# Side-chain swaps in a nanobody against a putative Bacillota acetyltransferase

The target, a putative acetyltransferase from Bacillota (possibly one domain of it): MDKCRLIKPDISYEKDIISFRKEMLDANSSMDGTGPLKRMDSIVEWLEFNHRLENKNTVPANWVTTEQYIYVREIDNKIIGMIQFRHYFNDYIEKYAGHIGYSVRPDERRKGYAKRMLSDCLQICKAYGLKDVLILCIQGNEGSKRTIMANGGIYESTVYCESDDVYLERYWIHL

The starting nanobody: QVQLQESGGGLVQPGGSLRLSCAASGTKSSFYGAGWYRQAPGKERELVASINFEESLRYAESVEGRFTISRDNVKNTLYLQMNSLKPEDTAMYYCRDNLNESWGQGTQVTVSS

The two are predicted to dock like this:
Amino acid sequence: MDKCRLIKPDISYEKDIISFRKEMLDANSSMDGTGPLKRMDSIVEWLEFNHRLENKNTVPANWVTTEQYIYVREIDNKIIGMIQFRHYFNDYIEKYAGHIGYSVRPDERRKGYAKRMLSDCLQICKAYGLKDVLILCIQGNEGSKRTIMANGGIYESTVYCESDDVYLERYWIHL
Amino acid sequence: QVQLQESGGGLVQPGGSLRLSCAASGTKSSFYGAGWYRQAPGKERELVASINFEESLRYAESVEGRFTISRDNVKNTLYLQMNSLKPEDTAMYYCRDNLNESWGQGTQVTVSS
Repeated sequence: MDKCRLIKPDISYEKDIISFRKEMLDANSSMDGTGPLKRMDSIVEWLEFNHRLENKNTVPANWVTTEQYIYVREIDNKIIGMIQFRHYFNDYIEKYAGHIGYSVRPDERRKGYAKRMLSDCLQICKAYGLKDVLILCIQGNEGSKRTIMANGGIYESTVYCESDDVYLERYWIHL
Repeated sequence: QVQLQESGGGLVQPGGSLRLSCAASGTKSSFYGAGWYRQAPGKERELVASINFEESLRYAESVEGRFTISRDNVKNTLYLQMNSLKPEDTAMYYCRDNLNESWGQGTQVTVSS
């Protein structure tokens, strides 16, 4: 499996960020772990928003500080996926979103990249000081469930999210 | 605390359009995730449209293609554009801020000839 690394997105990836977004939308895929990318006017604006999210002095009121990453394959510099690390909780994040959201590029799925991307992000979470990580998946999403379980996820509960009209399975990973 | 004020409801003929607004004010006035709900007499409240913190949109099947949810974070306002209105859309419409679980007072939409 080709070597990949998590990096913070920058303008040099603009074209592939646009391509990633288009491929996800064309496939009718969710874009978890990308923040407002799907509806942002420009990639520059998305990058600026990501910078504001990282800093407690600039993060919007009621939001939580968050780090945005892209997962890049080194041999071809292709974005394989995107993942967010949310540092702490507000009431909504605690119930319905957790510390981690992520998406994998449609043509790169089922190759083990999701498992590795999550594993690499968990090391970032540990270095940040977390001892436990909360991750959710939509009930019935077997791909996400396998990814969480392969990284040591332990089922906690299932909750209903009225605003999204979905049942969510909550898992904890001990670091 | 957040306070929500809806406007834009009214009486309209079938096939017409309305635009609902929900203004948020108070110390926690930024929408984090939000939605429009409706309740017709004698029925349970139902989700009409929502936008979550990651800009994912959802619509009730009965309104998809006709209604559009949007928000303006500068004005702290949530919108619902309602086109091709049908008598079945008659209801009290409420906005909700998902983080604070706050509701507006509602605005009546009546679609009749």

The site centered on the target's Arg86 and a helical patch around Tyr92 and Ile93. Around these lay target loops spanning Asp32 to Arg39, Pro60 to Trp63 and Glu162 to Asp164. The nanobody engaged it with all three CDRs and some framework.

Nothing was measured here: every structure and outcome is a computed prediction. Numbering runs sequentially along each chain and follows no antibody scheme. All swaps were made in the binder, each variant building on the current lead, initially the starting nanobody.

## 1. p.Phe53Trp

Phe53 in CDR2 rested against the target's Arg86, Tyr92, Ile93 and Ala97. Against the target, the p.Phe53Trp form was predicted to perform far worse than the current lead, and it was dropped. It could not be placed reliably. The larger indole may not fit a recess that accommodates a phenyl ring.

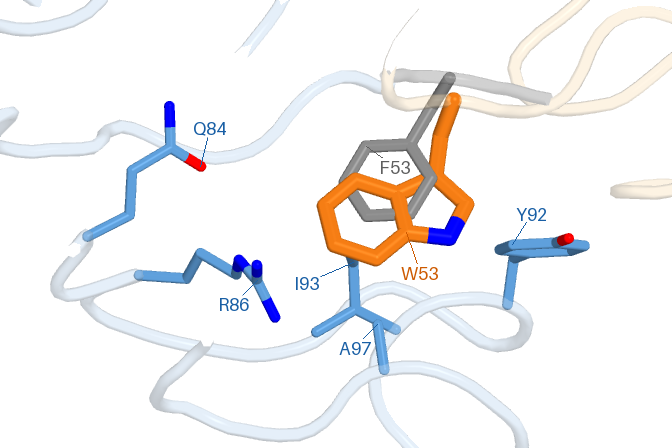
The p.Phe53Trp swap near target Arg86, Tyr92, Ile93 and Ala97, with the old side chain gray, the new one orange and target residues blue. Here and below, any dashes link polar atoms that lie close in one sampled model; only those that persist from model to model count as bonds in the text.

## 2. p.Ser50Asp, p.Phe53Leu, p.Leu99Ser and p.Glu101Gln

In CDR2, Ser50 hydrogen-bonded to the target's Ser163 backbone and Phe53 occupied its recess. In CDR3, Leu99 lay against target Asn62, Asn90 and Asp91, while Glu101 paired with target Lys95.

The predicted effect on binding was severely detrimental, and the lead stood. No dependable arrangement emerged. Shrinking two hydrophobic side chains while adding a charge near an acidic loop could explain this, but the causes cannot be separated.

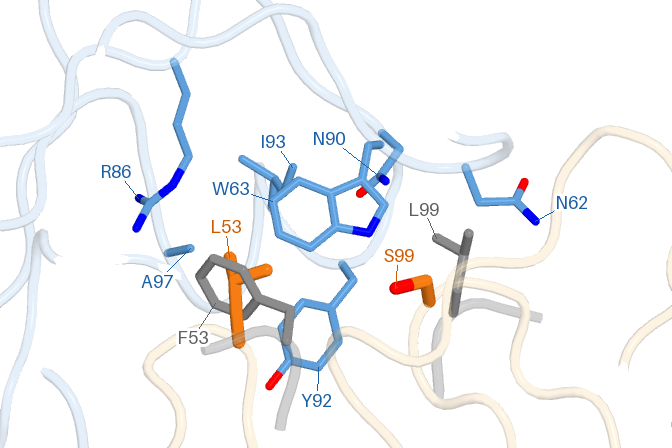
The p.Phe53Leu and p.Leu99Ser swaps with target Asn62, Arg86, Asn90 and Tyr92.

## 3. p.Leu57Tyr

Leu57 in CDR2 leaned on the target's Arg39. For modelled binding, p.Leu57Tyr was beneficial, and this became the current lead.

Tyr57 kept that contact, and an aromatic ring is a plausible partner for a guanidinium group. Elsewhere, binder Lys28 gained a salt bridge to target Asp91 and binder Ser30 a hydrogen bond to the target's Ala61 backbone, while binder Ser50 and Ser56 lost their hydrogen bonds. The benefit may therefore reflect a broader resettling.

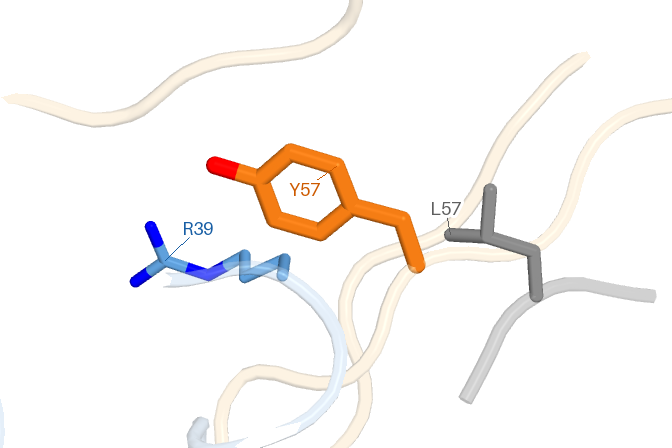
The p.Leu57Tyr swap beside target Arg39.

## 4. p.Lys28Leu and p.Glu55Arg

Lys28 in CDR1 paired with target Asp91. Glu55 in CDR2 formed a salt bridge and a backbone hydrogen bond with target Arg39, and touched target Pro36, Phe49 and Trp63.

For this variant, predicted affinity declined steeply, so neither swap was kept. Its position on the target was uncertain. An arginine facing target Arg39 would turn attraction into repulsion, though the other swap may also have contributed.

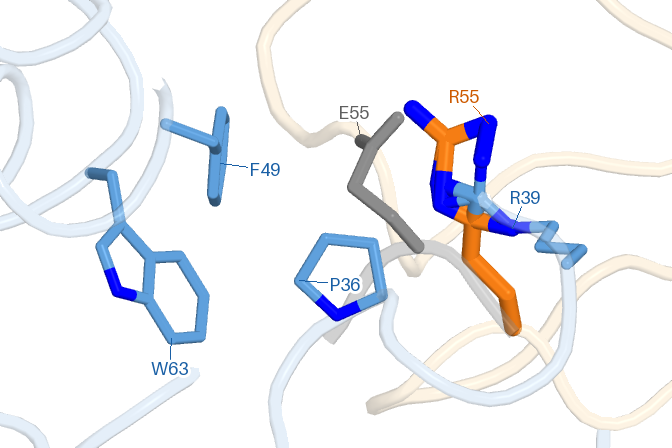
The p.Glu55Arg swap with target Pro36, Arg39, Phe49 and Trp63.

## 5. p.Ser29Ile, p.Phe53Pro, p.Glu54Thr and p.Glu55Leu

Ser29 in CDR1 only grazed target Asn62, while Phe53 and Glu55 held the contacts already described. Between those two, Glu54 paired with target Arg86 and hydrogen-bonded to the target's Gly33 backbone, despite the nearby like charge of target Asp32.

This form was predicted to perform far worse than the lead and was discarded. It had no convincing placement, perhaps because CDR2 lost its phenyl ring and both carboxylates at once.

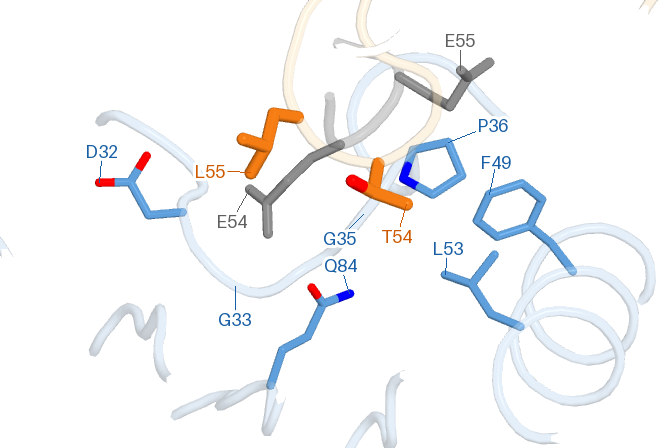
The p.Glu54Thr and p.Glu55Leu swaps, laid onto the earlier design's pose, near target Asp32, Gly33, Gly35 and Pro36.

## 6. p.Ser56Leu and p.Leu99Tyr

Ser56 in CDR2 brushed target Lys38, and Leu99 now nestled against target Asn90, Asp91 and Tyr92. The computed effect of the pair on binding was strongly detrimental, leaving the lead unchanged. No trustworthy complex formed. Both swaps added bulk, and either might have crowded the interface.

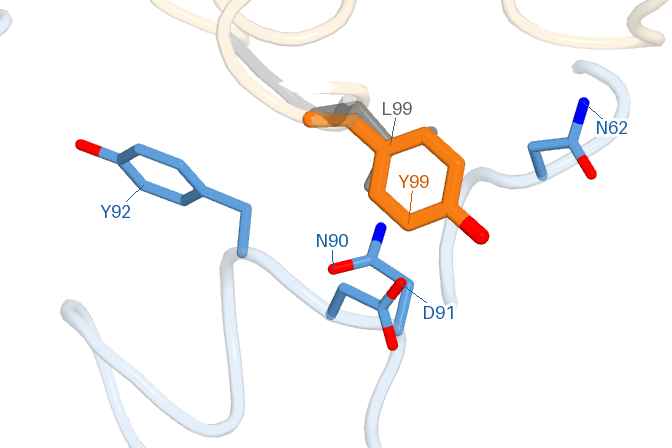
The p.Leu99Tyr swap, laid onto the earlier design's pose, with target Asn62, Asn90, Asp91 and Tyr92.

## 7. p.Tyr32Trp, p.Glu54Ser, p.Arg58Leu and p.Asn98Ser

Tyr32 in CDR1 sat among the target's Trp63, Asn90, Tyr92 and Ile93. In CDR2, Glu54 paired with target Arg86 and Arg58 skimmed target Ser163 and Asp164. Asn98 in CDR3 touched target Tyr92.

For predicted binding, the combination was very harmful and was set aside. The binding mode was unresolved. An oversized ring at position 32 and the missing carboxylate at 54 are both plausible causes.

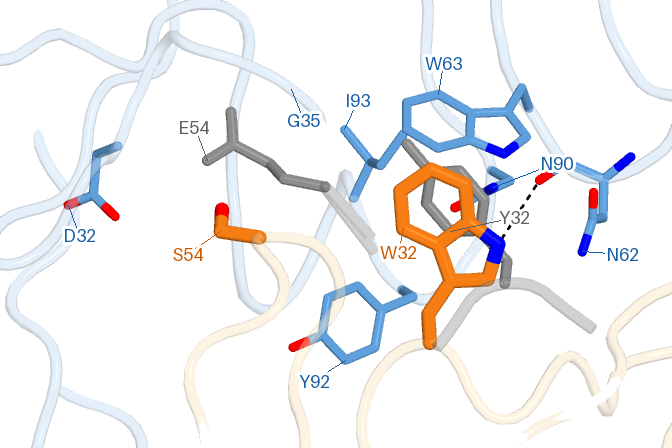
The p.Tyr32Trp and p.Glu54Ser swaps with target Asp32, Gly35, Trp63 and Tyr92.

## 8. p.Ser30Glu, p.Phe53Tyr, p.Glu55Gln and p.Leu99Ile

Ser30 in CDR1 hydrogen-bonded to the target's Ala61 backbone. Phe53 still occupied its recess, Glu55 paired with target Arg39, and Leu99 adjoined target Asn90 to Tyr92.

Predicted affinity fell sharply, and the lead was retained. The variant could not be positioned with confidence. Three of these swaps look conservative, but an added hydroxyl, a lost charge or a shifted branch can each upset a close fit.

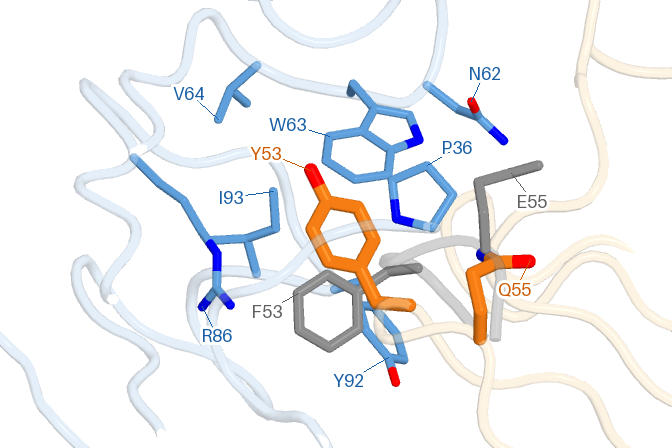
The p.Phe53Tyr and p.Glu55Gln swaps with target Pro36, Trp63, Arg86 and Tyr92.

## 9. p.Tyr32Phe and p.Gly33Ser

In CDR1, Tyr32 lay against target Trp63, Asn90, Tyr92 and Ile93, while the binder's Gly33 made no persistent contact. This form was predicted to perform better than the current lead and replaced it.

Phe32 kept those neighbors and added target Asn62, and Ser33 reached target Tyr92. Binder Lys28 and Ser30 made backbone hydrogen bonds with target Asn62, although Lys28 lost its salt bridge. Binder Ser50 regained its bond to target Ser163. Removing the hydroxyl may suit this largely hydrophobic patch, and serine may steady the loop, but neither swap was tested alone.

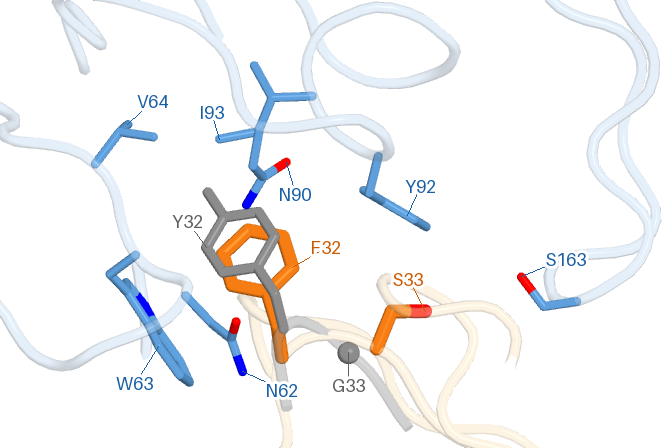
The p.Tyr32Phe and p.Gly33Ser swaps with target Asn62, Trp63, Asn90, Tyr92 and Ile93.

## 10. p.Leu99Ile

Leu99 now touched the target's Asn62, Asn90, Asp91 and Tyr92. The predicted effect of p.Leu99Ile on binding was severely detrimental, so leucine stayed.

Ile99 lost target Asp91 but kept the rest, and binder Arg58 shifted toward target Glu162 and Ser163. These modest changes do not fully explain so large a drop. Since the two residues are isomers, shape probably mattered, with branching at the β-carbon perhaps straining the fit or the loop.

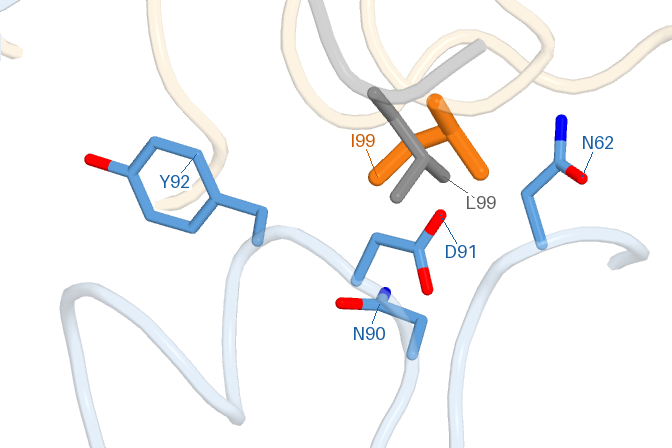
The p.Leu99Ile swap with target Asn62, Asn90, Asp91 and Tyr92.

## 11. p.Lys28Asp, p.Ser30Val, p.Tyr57Val and p.Arg58Asn

Lys28 and Ser30 made backbone hydrogen bonds with target Asn62. Tyr57 leaned on target Arg39, and Arg58 touched target Asp164 and formed a salt bridge with target Asp165.

For modelled binding, the set was beneficial, and all four swaps entered the lead. Asp28 kept its backbone bond and settled against target Asn62. Val30 contacted target Pro60 and Trp63, with backbone bonds to target Asn62 and Trp63. Asn58 hydrogen-bonded to the target's Ser163 backbone, while Val57 scarcely reached target Arg39. A closer CDR1 fit may have outweighed the lost salt bridge and aromatic contact, though no single swap can be credited.

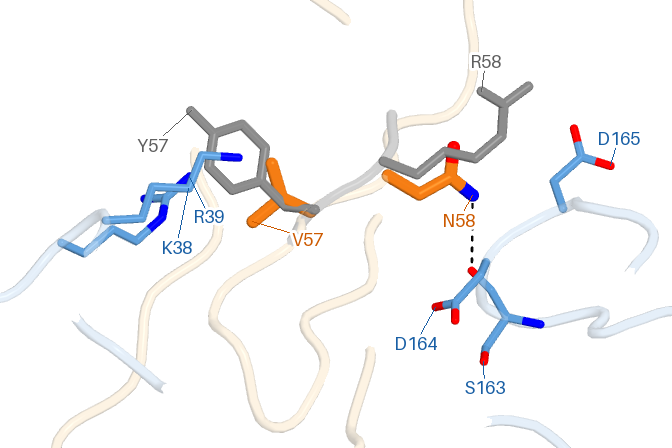
The p.Arg58Asn and p.Tyr57Val swaps with target Arg39, Ser163, Asp164 and Asp165.

## 12. p.Phe32Leu, p.Glu54Tyr, p.Val57Met and p.Leu99Asn

Phe32 and Leu99 both met target Asn90 and Tyr92, and Val57 was marginal to target Arg39. Glu54 paired with target Arg86 and hydrogen-bonded to the target backbone from Gly33 to Gly35.

Predicted affinity declined drastically, and the variant was dropped. No reliable complex emerged. Tyrosine cannot reproduce the carboxylate's network, and the swaps at 32 and 99 probably loosened the hydrophobic fit too.

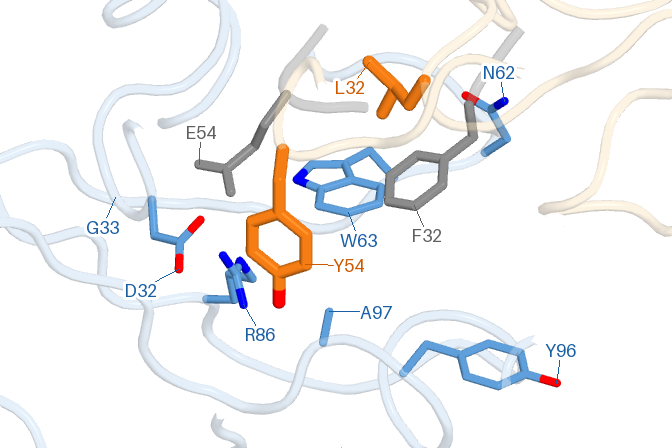
The p.Glu54Tyr and p.Phe32Leu swaps with target Asp32, Gly33, Trp63 and Arg86.

## 13. p.Phe31Trp and p.Asn58Lys

Phe31 in CDR1 made a backbone hydrogen bond with target Trp63. Asn58 bonded to the target's Ser163 backbone and touched target Asp164. This form was predicted to perform worse than the lead, which stood.

Trp31 barely reached target Trp63, and binder Asp28 and Val30 lost their bonds to target Asn62. Lys58 lay against target Asp164 and Asp165 without a salt bridge or the former hydrogen bond. Binder Asn52 gained a bond to target Tyr92, but the larger ring may have displaced CDR1.

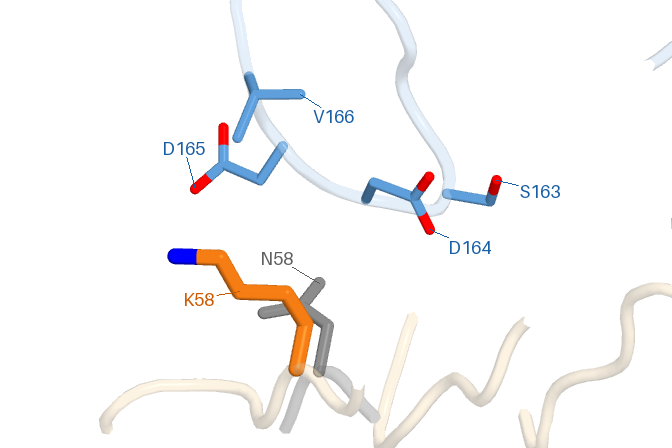
The p.Asn58Lys swap with target Ser163, Asp164 and Asp165.

## 14. p.Phe32Ile and p.Leu99Gly

Phe32 touched target Trp63, Asn90, Tyr92 and Ile93, and Leu99 covered target Asn62 and Asn90 to Tyr92. The computed effect on binding was strongly detrimental, and neither swap was kept.

Ile32 contacted only target Pro60 and Trp63, Gly99 made just glancing contacts, and binder Asp28 let go of target Asn62. New hydrogen bonds from binder Ser33 and Asn52 apparently could not make up for the lost packing around target Tyr92.

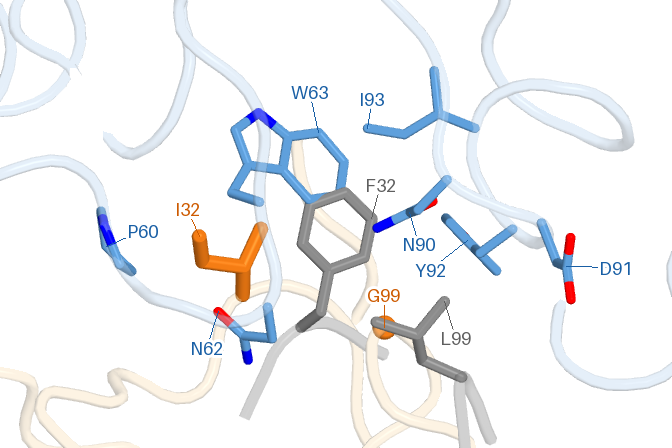
The p.Phe32Ile and p.Leu99Gly swaps with target Pro60, Trp63, Asn90 and Tyr92.

## 15. p.Thr27Val, p.Val30Ala, p.Ser33Thr and p.Leu99Tyr

In CDR1, Thr27 grazed target Ala61, Val30 held the target's Pro60 to Trp63 loop, and Ser33 touched target Tyr92. Leu99 sat as before.

For predicted binding, these swaps were very harmful, and the lead remained. Val27 made no lasting contact, Ala30 only brushed target Trp63, and binder Asp28 lost target Asn62. Thr33 retained target Tyr92, while Tyr99, like isoleucine earlier, lost target Asp91. A looser CDR1 and a poorer fit at 99 may both have contributed.

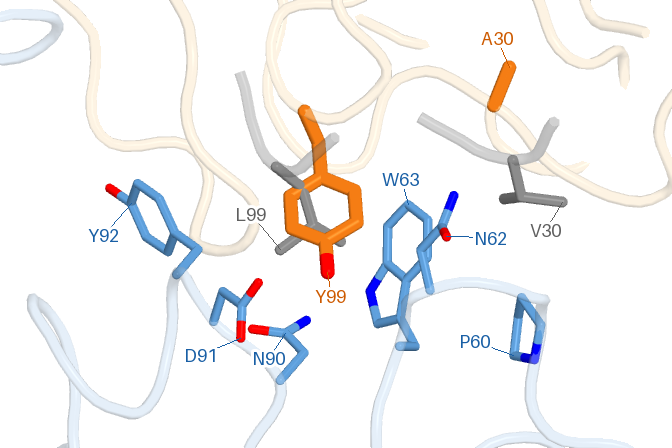
The p.Leu99Tyr and p.Val30Ala swaps with target Pro60, Asn62, Trp63, Asp91 and Tyr92.

## 16. p.Thr27Val, p.Asp28Asn, p.Ser33Leu and p.Ser50Lys

Thr27 skimmed target Ala61, Asp28 held target Asn62, Ser33 touched target Tyr92, and Ser50 hydrogen-bonded to the target's Ser163 backbone.

Predicted affinity dropped steeply, and the variant was not kept. Its placement was uncertain. Leucine and lysine may be too large for the spaces the serines occupied, although neither swap was isolated.

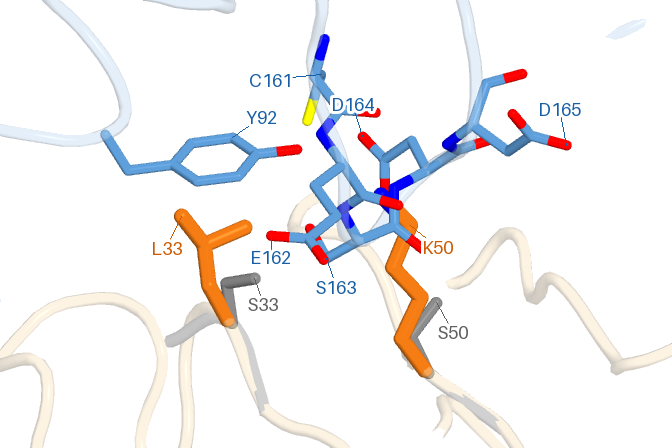
The p.Ser50Lys and p.Ser33Leu swaps, laid onto the earlier design's pose, with target Tyr92, Glu162, Ser163 and Asp164.

## The resulting design

Variant 11 was the best overall, with a confidently modelled interface and far better predicted binding than the start. Relative to the start, it carried p.Lys28Asp, p.Ser30Val, p.Tyr32Phe, p.Gly33Ser, p.Leu57Val and p.Arg58Asn.

Its sequence: QVQLQESGGGLVQPGGSLRLSCAASGTDSVFFSAGWYRQAPGKERELVASINFEESVNYAESVEGRFTISRDNVKNTLYLQMNSLKPEDTAMYYCRDNLNESWGQGTQVTVSS

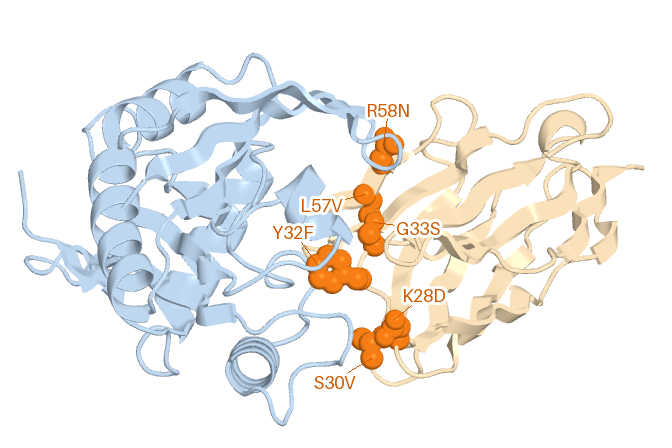
The whole final complex, with the target pale blue, the binder pale orange and side chains differing from the start as orange spheres.

## What this target wants

The predictions favor closely fitted hydrophobic side chains around the target's Trp63 and Tyr92: phenylalanine at binder positions 32 and 53, and leucine at 99. The evidence is most direct at 53 and 99, where tryptophan and isoleucine, respectively, were each very costly alone.

They also favor glutamate at binder position 54, facing target Arg86 and the Gly33 to Gly35 backbone, and at 55, beside target Arg39. CDR1 did best lying along the target's Pro60 to Trp63 loop, with Asp28, Val30 and Phe31 making backbone hydrogen bonds. Small polar side chains suited binder position 33, against target Tyr92, and positions 50 and 58, against target Ser163. These preferences rest on combined swaps and are less certain. Binder position 57 appeared more tolerant.

The predictions argue against enlarging the binder's rings at 31, 32 and 53, reshaping its Leu99, removing either CDR2 glutamate, or adding bulk at 33 and 50. Peripheral salt bridges from binder positions 28 and 58 seemed expendable when packing and backbone hydrogen bonding improved.